# Side-chain changes at a nanobody interface with a DUF2442 protein

The target was a bacterial DUF2442 domain-containing protein.

Target sequence: MIPKVIEIKPLEGYRLWLRFHDGTSGTVDLSAELWGPMFEPLKDKNLFAQATIDPELETVTWPNGADLAPEFLYQQTVQS

Starting nanobody, numbered sequentially rather than by an antibody scheme: EVQLVESGGGLVQAGGSLRLSCVASGITVSKAYLAWYRQPPGNERDWVATIRHDSTNYADSVKGRFTVSRDNAKNTLYLQMNSLEPEDTATYYCWDKRNKIWGQGTLVTVSS

A model of the two together, with the target as the first chain:
């Protein structure tokens, strides 16, 4: 089953609360993921908080074009 | 029109290495949102790795052992698999997220 993010809530501390198509939900800490050209700018808390769901990719995206694989987010959510 | 064709599977001893290829047509690999999945015998397809833009993510079970890369000139996605274990035995598929297209798969068997 390919995971689809259907709801997000940005939290403090570079965290997101996520809900997936299958009802799985939880909080992921993304602080260790904020490196490299696309993700380093997300250390700006104002930019991080602008996370939304891309309707085509069905995952989190940010205004600068960054996105995270929904499979990665799902793995982190299930493990939390 | 979009096609993904995997190759490079085979029989390998535990501890060995294998490189899988996924040749794409109808899309540009450098702009695509691509993933590797695997289906162990009698089980569901499991996520292995995803690559898009300059970012990659790996399932915890393969992190440090498997590496995804692209050759944009050959429009090909690779999966380098090192330190293979019997639990890596599966049919490996490449997946195009945007077009929702699977390849046909390539079988990897890791013997103990």
């Amino acid at each position: 089953m390919i995971p689809k993010v259907i709801e997000i809530k940005p939290l403090e501390g570079y965290r997101l609360w996520l809900r997936f198509h299958d009802g799985t939900s939880g909080t992921v800490d993304l602080s260790a993921e904020l490196w490299g050209p696309m993700f380093e700018p997300l250390k700006d808390k104002n930019l991080f908080a602008q996370a939304t769901i891309d309707p085509e990719l069905e995952t989190v995206t940010w205004p600068n074009g960054a996105d995270l694989a929904p499979e990665f987010l799902y793995q982190q959510t299930v493990q939390s | 029109e979009v096609q993904l064709v995997e190759s490079g599977g085979g029989l390998v001893q535990a501890g060995g290495s294998l490189r899988l290829s996924c040749v794409a047509s109808g899309i540009t690999v450098s702009k695509a949102y691509l993933a590797w999945y695997r289906q162990p015998p009698g089980n569901e397809r499991d996520w292995v790795a995803t690559i898009r833009h300059d970012s990659t993510n790996y399932a915890d079970s393969v992190k440090g052992r498997f590496t995804v890369s692209r050759d944009n000139a050959k429009n090909t996605l690779y999966l380098q698999m090192n330190s293979l274990e019997p639990e890596d035995t599966a049919t490996y598929y490449c997946w195009d997220k945007r077009n929702k297209i699977w390849g046909q798969g390539t079988l990897v068997t890791v013997s103990s």

All structures and binding effects described here were model predictions, and experiments might show otherwise.

## Contacts of the CDR loops

The first step was K100H, in the binder's CDR3, where the lysine had formed a salt bridge with target E58. Introduced into the binder, the swap improved the predicted affinity, and the variant became the current lead. H100 made no persistent contact with the target, but binder N57 now lay against target A69 and hydrogen-bonded to its backbone. The salt bridge was apparently dispensable, although the local contacts did not explain the gain.

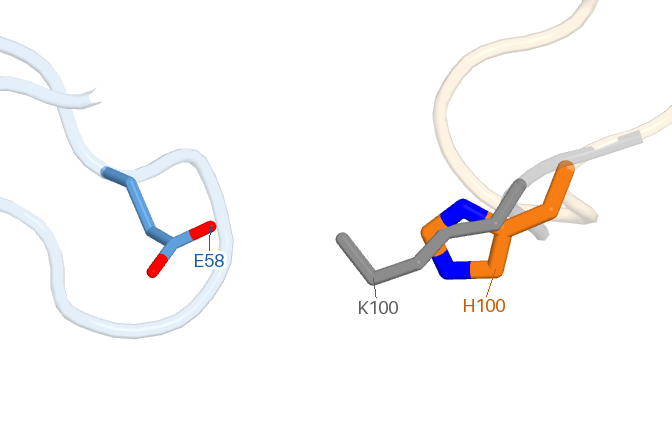
K100H near target E58, with the old side chain in gray, the new one in orange and the target residue in blue. Dashes in these pictures mark polar contacts in a single prediction; the description keeps to bonds found in a majority of the models.

Step 2 made the swap N57F in CDR2. The asparagine had touched target A69 and F72 and hydrogen-bonded to the backbone of the former. What the swap did was boost predicted binding, and it was carried forward. F57 rested against target L68, A69 and F72, a nonpolar patch that probably suited a ring better than a small amide. Elsewhere, binder Y37 gained contact with target I2, binder H53 met target M38, and the backbone of binder Y58 bonded to target Q75, while binder R52 lost its hydrogen bond to the backbone of target D67.

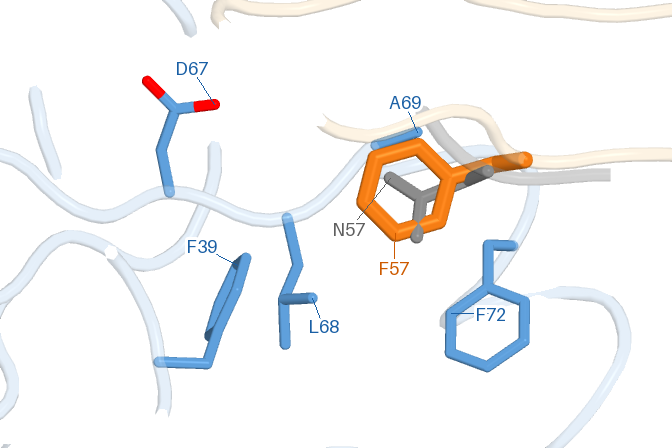
N57F among target F39, D67, L68, A69 and F72.

In step 3, R98W replaced a CDR3 arginine that had formed a salt bridge with target E56 and leaned on target L57. The change seemed to hurt modelled binding greatly and was dropped. The variant could not be placed reliably on the target, so its contacts were unknown. A bulky, neutral ring may have been a poor substitute for a flexible, positive side chain beside an acidic loop.

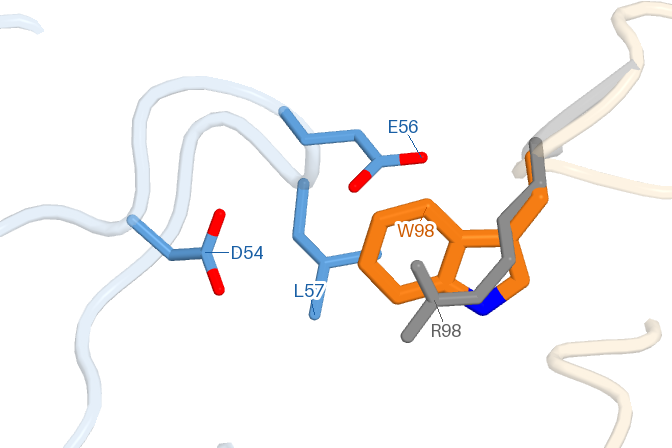
R98W laid onto the earlier design's pose, with target D54, E56 and L57.

Step 4 introduced Y33T in CDR1, where the tyrosine had packed against target L57. Carrying this swap, the binder was severely impaired in predicted binding relative to the current lead, which was kept. No dependable arrangement of the complex emerged. Threonine retained a hydroxyl group but was presumably too short to cover the surface reached by the ring.

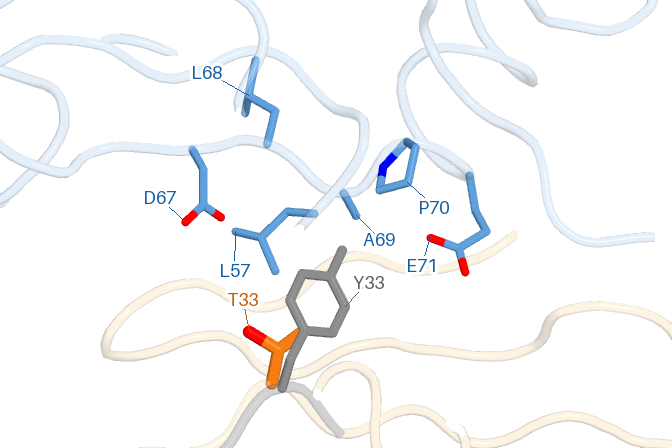
Y33T superimposed on the earlier design's pose, with target L57 and D67 to E71.

## The CDR2 face and position 33 of CDR1

Step 5, S55K, changed a CDR2 serine that had only grazed target F39. In computed binding the variant was improved, and it became the current lead. K55 formed a salt bridge with target E33, hydrogen-bonded to that residue's backbone and lay along target W35 and F39. Both parts of the lysine probably contributed, the hydrocarbon stem covering aromatic surface and the charged tip reaching the acid. Binder K97 also gained contact with target P70, while binder F57 lost contact with target A69.

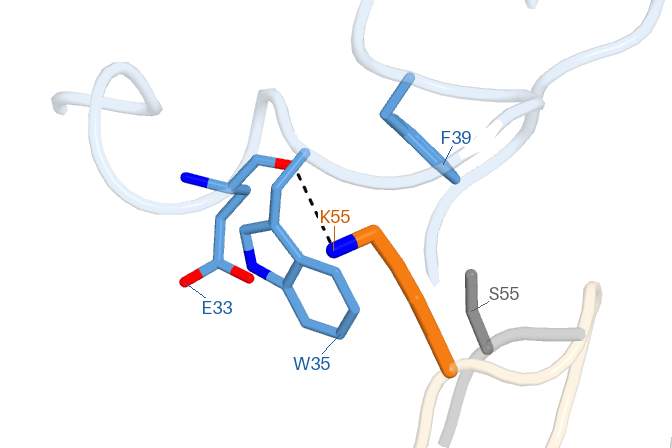
S55K beside target E33, W35 and F39.

In step 6 the binder was changed by H53Y. This CDR2 histidine had sat against target M38, F39 and A66, with hydrogen bonds to target D67 and the backbone of target G65. What followed for predicted binding was essentially no net effect, and histidine stayed. The tyrosine preserved those hydrogen bonds and packed against target M38, F39 and D67, suggesting that either polar ring could serve.

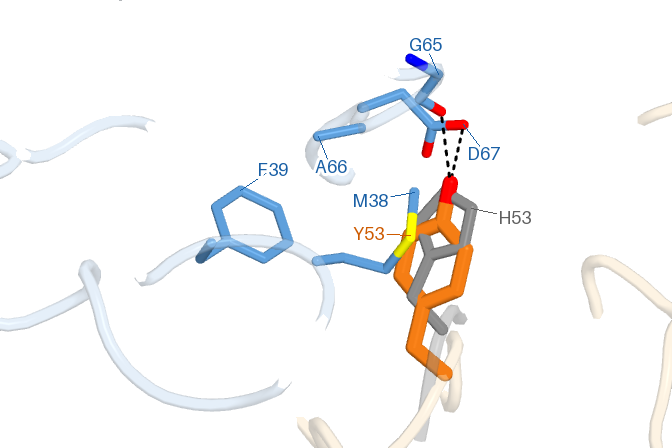
H53Y with target M38, F39, G65, A66 and D67.

Step 7 combined Y33M in CDR1 with A59Y in CDR2. The tyrosine had by then contacted target L57 and hydrogen-bonded to the backbone of target L68 and A69, whereas the alanine had only brushed target Q75. Together the swaps gave a predicted affinity that was badly compromised, and neither was kept. The binder had no well-defined position on the target. Losing the ring at position 33 was a plausible cause, as with Y33T, but the added bulk at position 59 could also have mattered.

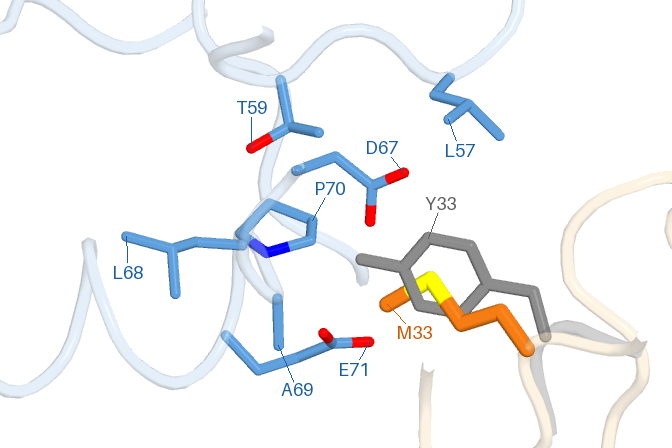
Y33M laid onto the earlier design's pose, with target L57, T59 and D67 to E71.

Step 8 was Y58Q, at a CDR2 residue whose backbone had hydrogen-bonded to target Q75. What this swap did was leave modelled binding about as it was, so the current lead stood. Q58 made the same bond, as might be expected of an interaction that did not use the side chain. Binder K55 added packing against target E33, and binder K97 lost contact with target P70.

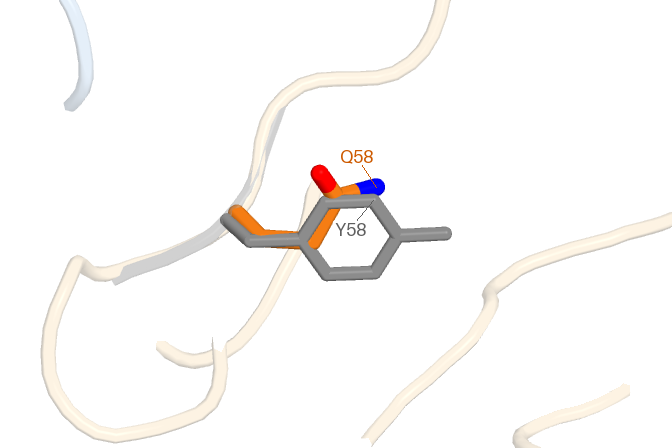
Y58Q, with no target residue close enough to be drawn.

Step 9 paired Y33W with H100K, which restored the original CDR3 lysine. Y33 had touched target L57 and bonded to the backbone of target L68 and A69, while H100 had no regular partner. The double change seemed to help predicted binding, and both swaps entered the current lead. W33 gave up the hydrogen bonds but spread across target L57, T59, D67, L68 and A69, whereas K100 only skimmed target E56 and E58. The broader ring offered a plausible explanation, though neither swap was tested alone in this background.

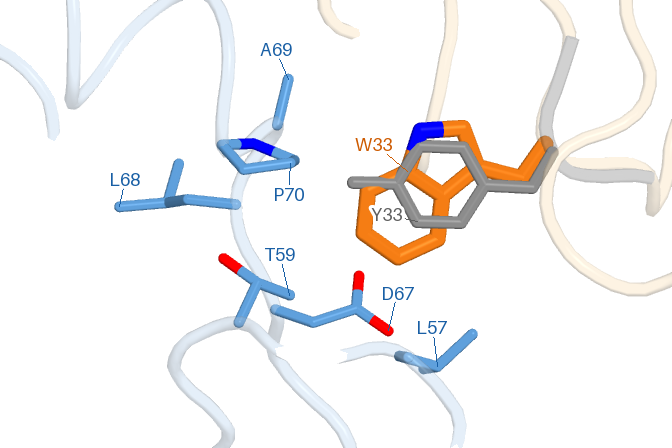
Y33W against target L57, T59 and D67 to P70.

Step 10 altered the same binder positions with W33L and K100F, replacing that broadly packed tryptophan and the lysine at the fringe of target E56 and E58. With these swaps, the binder was predicted to bind far more weakly than the current lead, and both were discarded. No reliable complex was obtained. The result fitted a need for a large aromatic residue at position 33, although an effect of F100 could not be excluded.

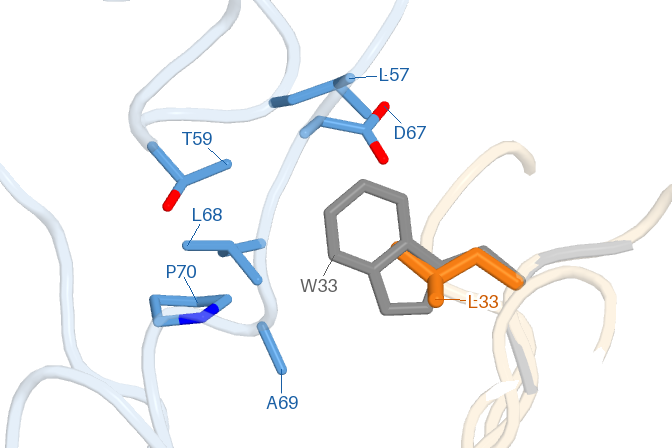
W33L superimposed on the earlier design's pose, with target L57, T59 and D67 to P70.

## Around target F39, D67 and I2

In step 11, K55G removed the CDR2 side chain that had paired with target E33 and covered target W35 and F39. In predicted binding the variant was greatly impaired, so lysine was retained. Glycine made no lasting contact with the target. Taken with the earlier serine, this suggested that small residues could not span the gap, and glycine may also have loosened the loop.

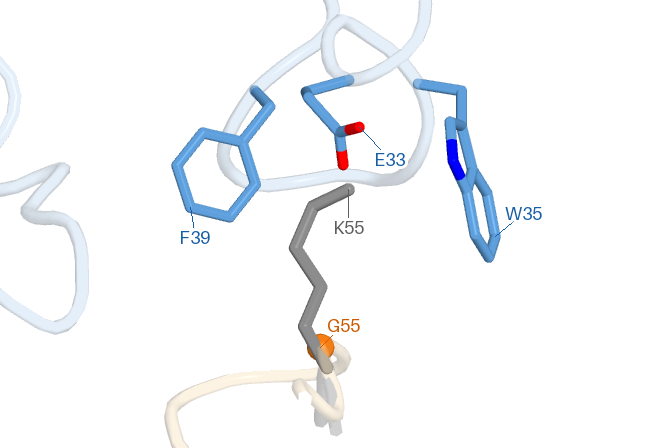
K55G near target E33, W35 and F39.

In step 12 the binder was changed by H53G. The histidine had packed against target M38, F39 and D67 and hydrogen-bonded to target D67 and the G65 backbone. What followed was a large impairment of computed binding, and the swap was rejected. G53 had no stable partner, and the binder adopted a different orientation. Since tyrosine had been tolerated, a ring capable of both packing and hydrogen bonding probably helped to seat CDR2.

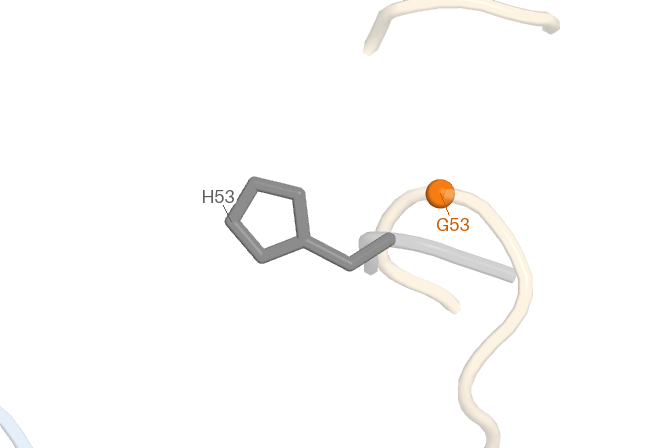
H53G with the old binder laid onto the new pose and no target residue near enough to be drawn.

Step 13 joined A59G in CDR2 to W95F in CDR3. The alanine had lightly touched target Q75, and the tryptophan had rested on target I2. Introduced together, the swaps sharply lowered the predicted affinity and were not kept. Both new residues retained those contacts, and binder W33 gained one with target P70, so the contacts did not account for the loss. Greater backbone freedom or a smaller ring might have contributed, but the two were not separated.

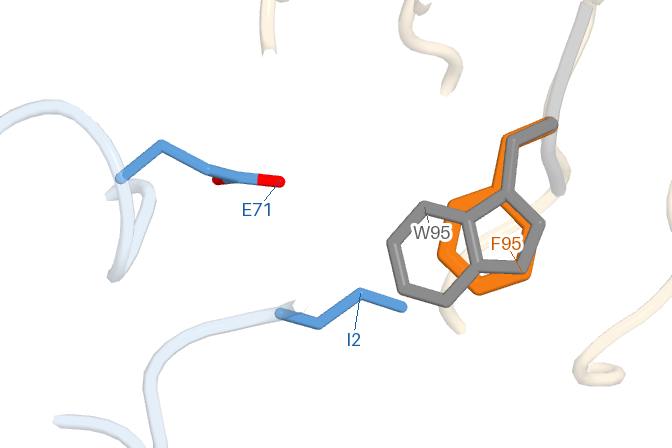
W95F beside target I2 and E71.

Step 14, R52H, replaced the CDR2 arginine that had formed a salt bridge with target D67. Its effect was to reduce modelled binding steeply, and arginine stayed. H52 hydrogen-bonded to the side chain and backbone of target D67 and touched target L68 and A69, but the binder shifted. Binder Y37 lost its contact with target I2 and its hydrogen bond to target E71, partners now taken up by binder W47 and T50, respectively. Binder W33 exchanged target L68 for P70. The new contacts apparently did not compensate for the missing charge pair and the displacement.

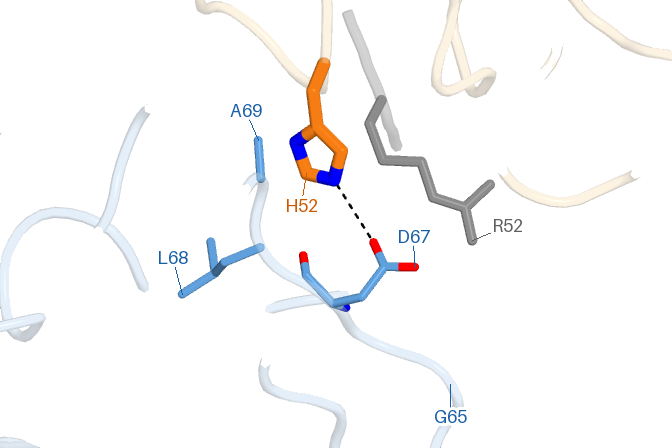
R52H with target G65, D67, L68 and A69.

Step 15 combined W95F and R98V in CDR3, where the tryptophan had lain against target I2 and the arginine had by then only a glancing contact with target L57. The pair seemed to hurt predicted binding severely and was set aside. Neither new residue held a steady contact with the target. Both variants containing W95F had thus fared badly, but so had R98W alone, leaving either position a possible cause.

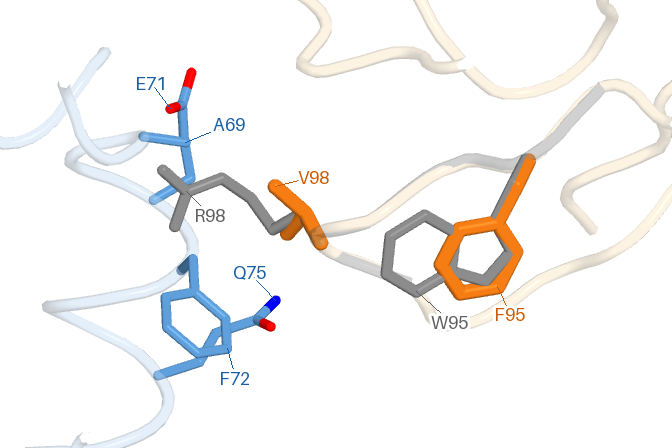
R98V and W95F with the old binder laid onto the new pose, showing target A69, E71, F72 and Q75.

## CDR2 along target D67 to F72

Step 16 made the swap F57M, where the binder's ring had contacted target L68 and F72. Carrying methionine, the binder was about unchanged in predicted binding relative to the current lead, and phenylalanine remained. M57 covered target L68, A69 and F72, which suggested that nonpolar bulk mattered more here than aromaticity. Binder W33 gained packing against target P70 and binder R52 against target D67, while binder K55 traded target W35 for L68.

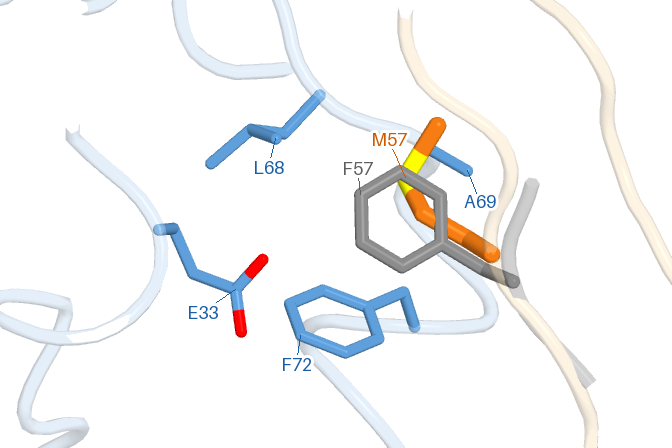
F57M among target E33, L68, A69 and F72.

Step 17 brought together F57K and A59S, replacing the ring on target L68 and F72 and the alanine at the edge of target Q75. In computed binding the variant was impaired, and it was not carried forward. K57 still touched target F72 and formed a salt bridge with target E33, but no longer packed against target L68. S59 remained marginal, and binder W33 gained target P70. An extra charge pair may have been a poor exchange for nonpolar coverage, although the serine's share was unknown.

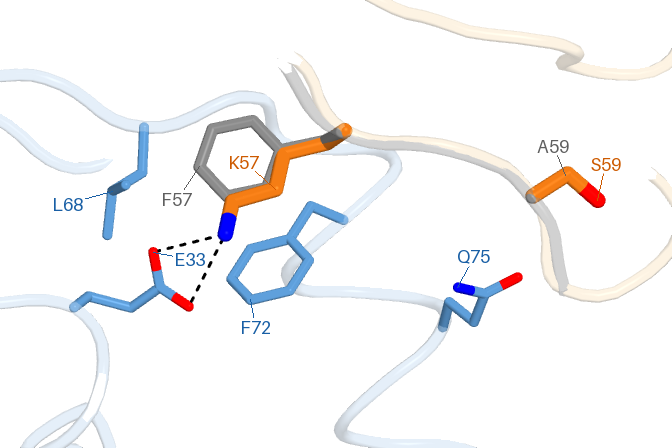
F57K and A59S with target E33, L68, F72 and Q75.

In step 18 the binder was changed by R52T, again at the arginine paired with target D67. What followed was an impairment of predicted binding, and the current lead was retained. T52 scarcely reached the aspartate. Binder T50 gained a hydrogen bond to target E71, and binder W33 and F57 gained contacts with target P70 and A69, respectively. As with histidine, loss of the salt bridge was the likely cost.

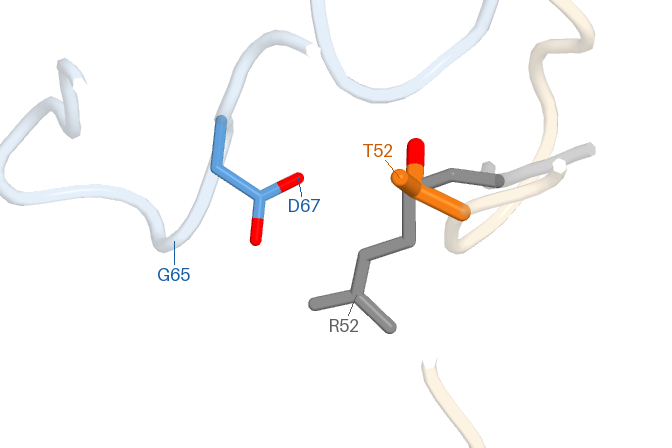
R52T near target G65 and D67.

## The interface as a whole

The best design was the one reached in step 9. It carried Y33W, S55K and N57F, with position 100 returned to lysine. Its complex was modelled with confidence, and its predicted binding was far better than that of the starting nanobody.

Final sequence: EVQLVESGGGLVQAGGSLRLSCVASGITVSKAWLAWYRQPPGNERDWVATIRHDKTFYADSVKGRFTVSRDNAKNTLYLQMNSLEPEDTATYYCWDKRNKIWGQGTLVTVSS

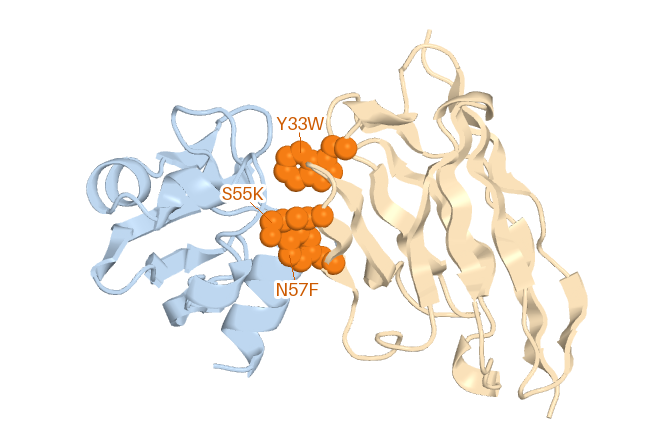
The whole final complex, with the target in pale blue, the binder in pale orange and the side chains that differ from the start as orange spheres.

The predictions favored a large aromatic residue at binder position 33, with tryptophan covering target L57, T59 and D67 to A69 in the best design. In CDR2 they favored arginine at 52 opposite target D67, a hydrogen-bonding ring at 53 against target M38 and F39, lysine at 55 reaching across target W35 and F39 to E33, and phenylalanine or methionine at 57 on target L68 and F72. Binder Y37, W47, T50, D60 and K97 supplied further contacts but were never varied. Binder position 58 accepted glutamine, and position 100 did not need its salt bridge.

The predictions argued against smaller, nonaromatic residues at binder position 33, glycine at 53 or 55, loss of the positive charge at 52 and tryptophan at 98. Less certainly, because the swaps came in pairs, they favored keeping binder W95 on target I2, leaving binder A59 alone and avoiding a charge at 57. Overall, they favored a binder that covered the target's nonpolar patches broadly and placed long, positive side chains against target E33 and D67.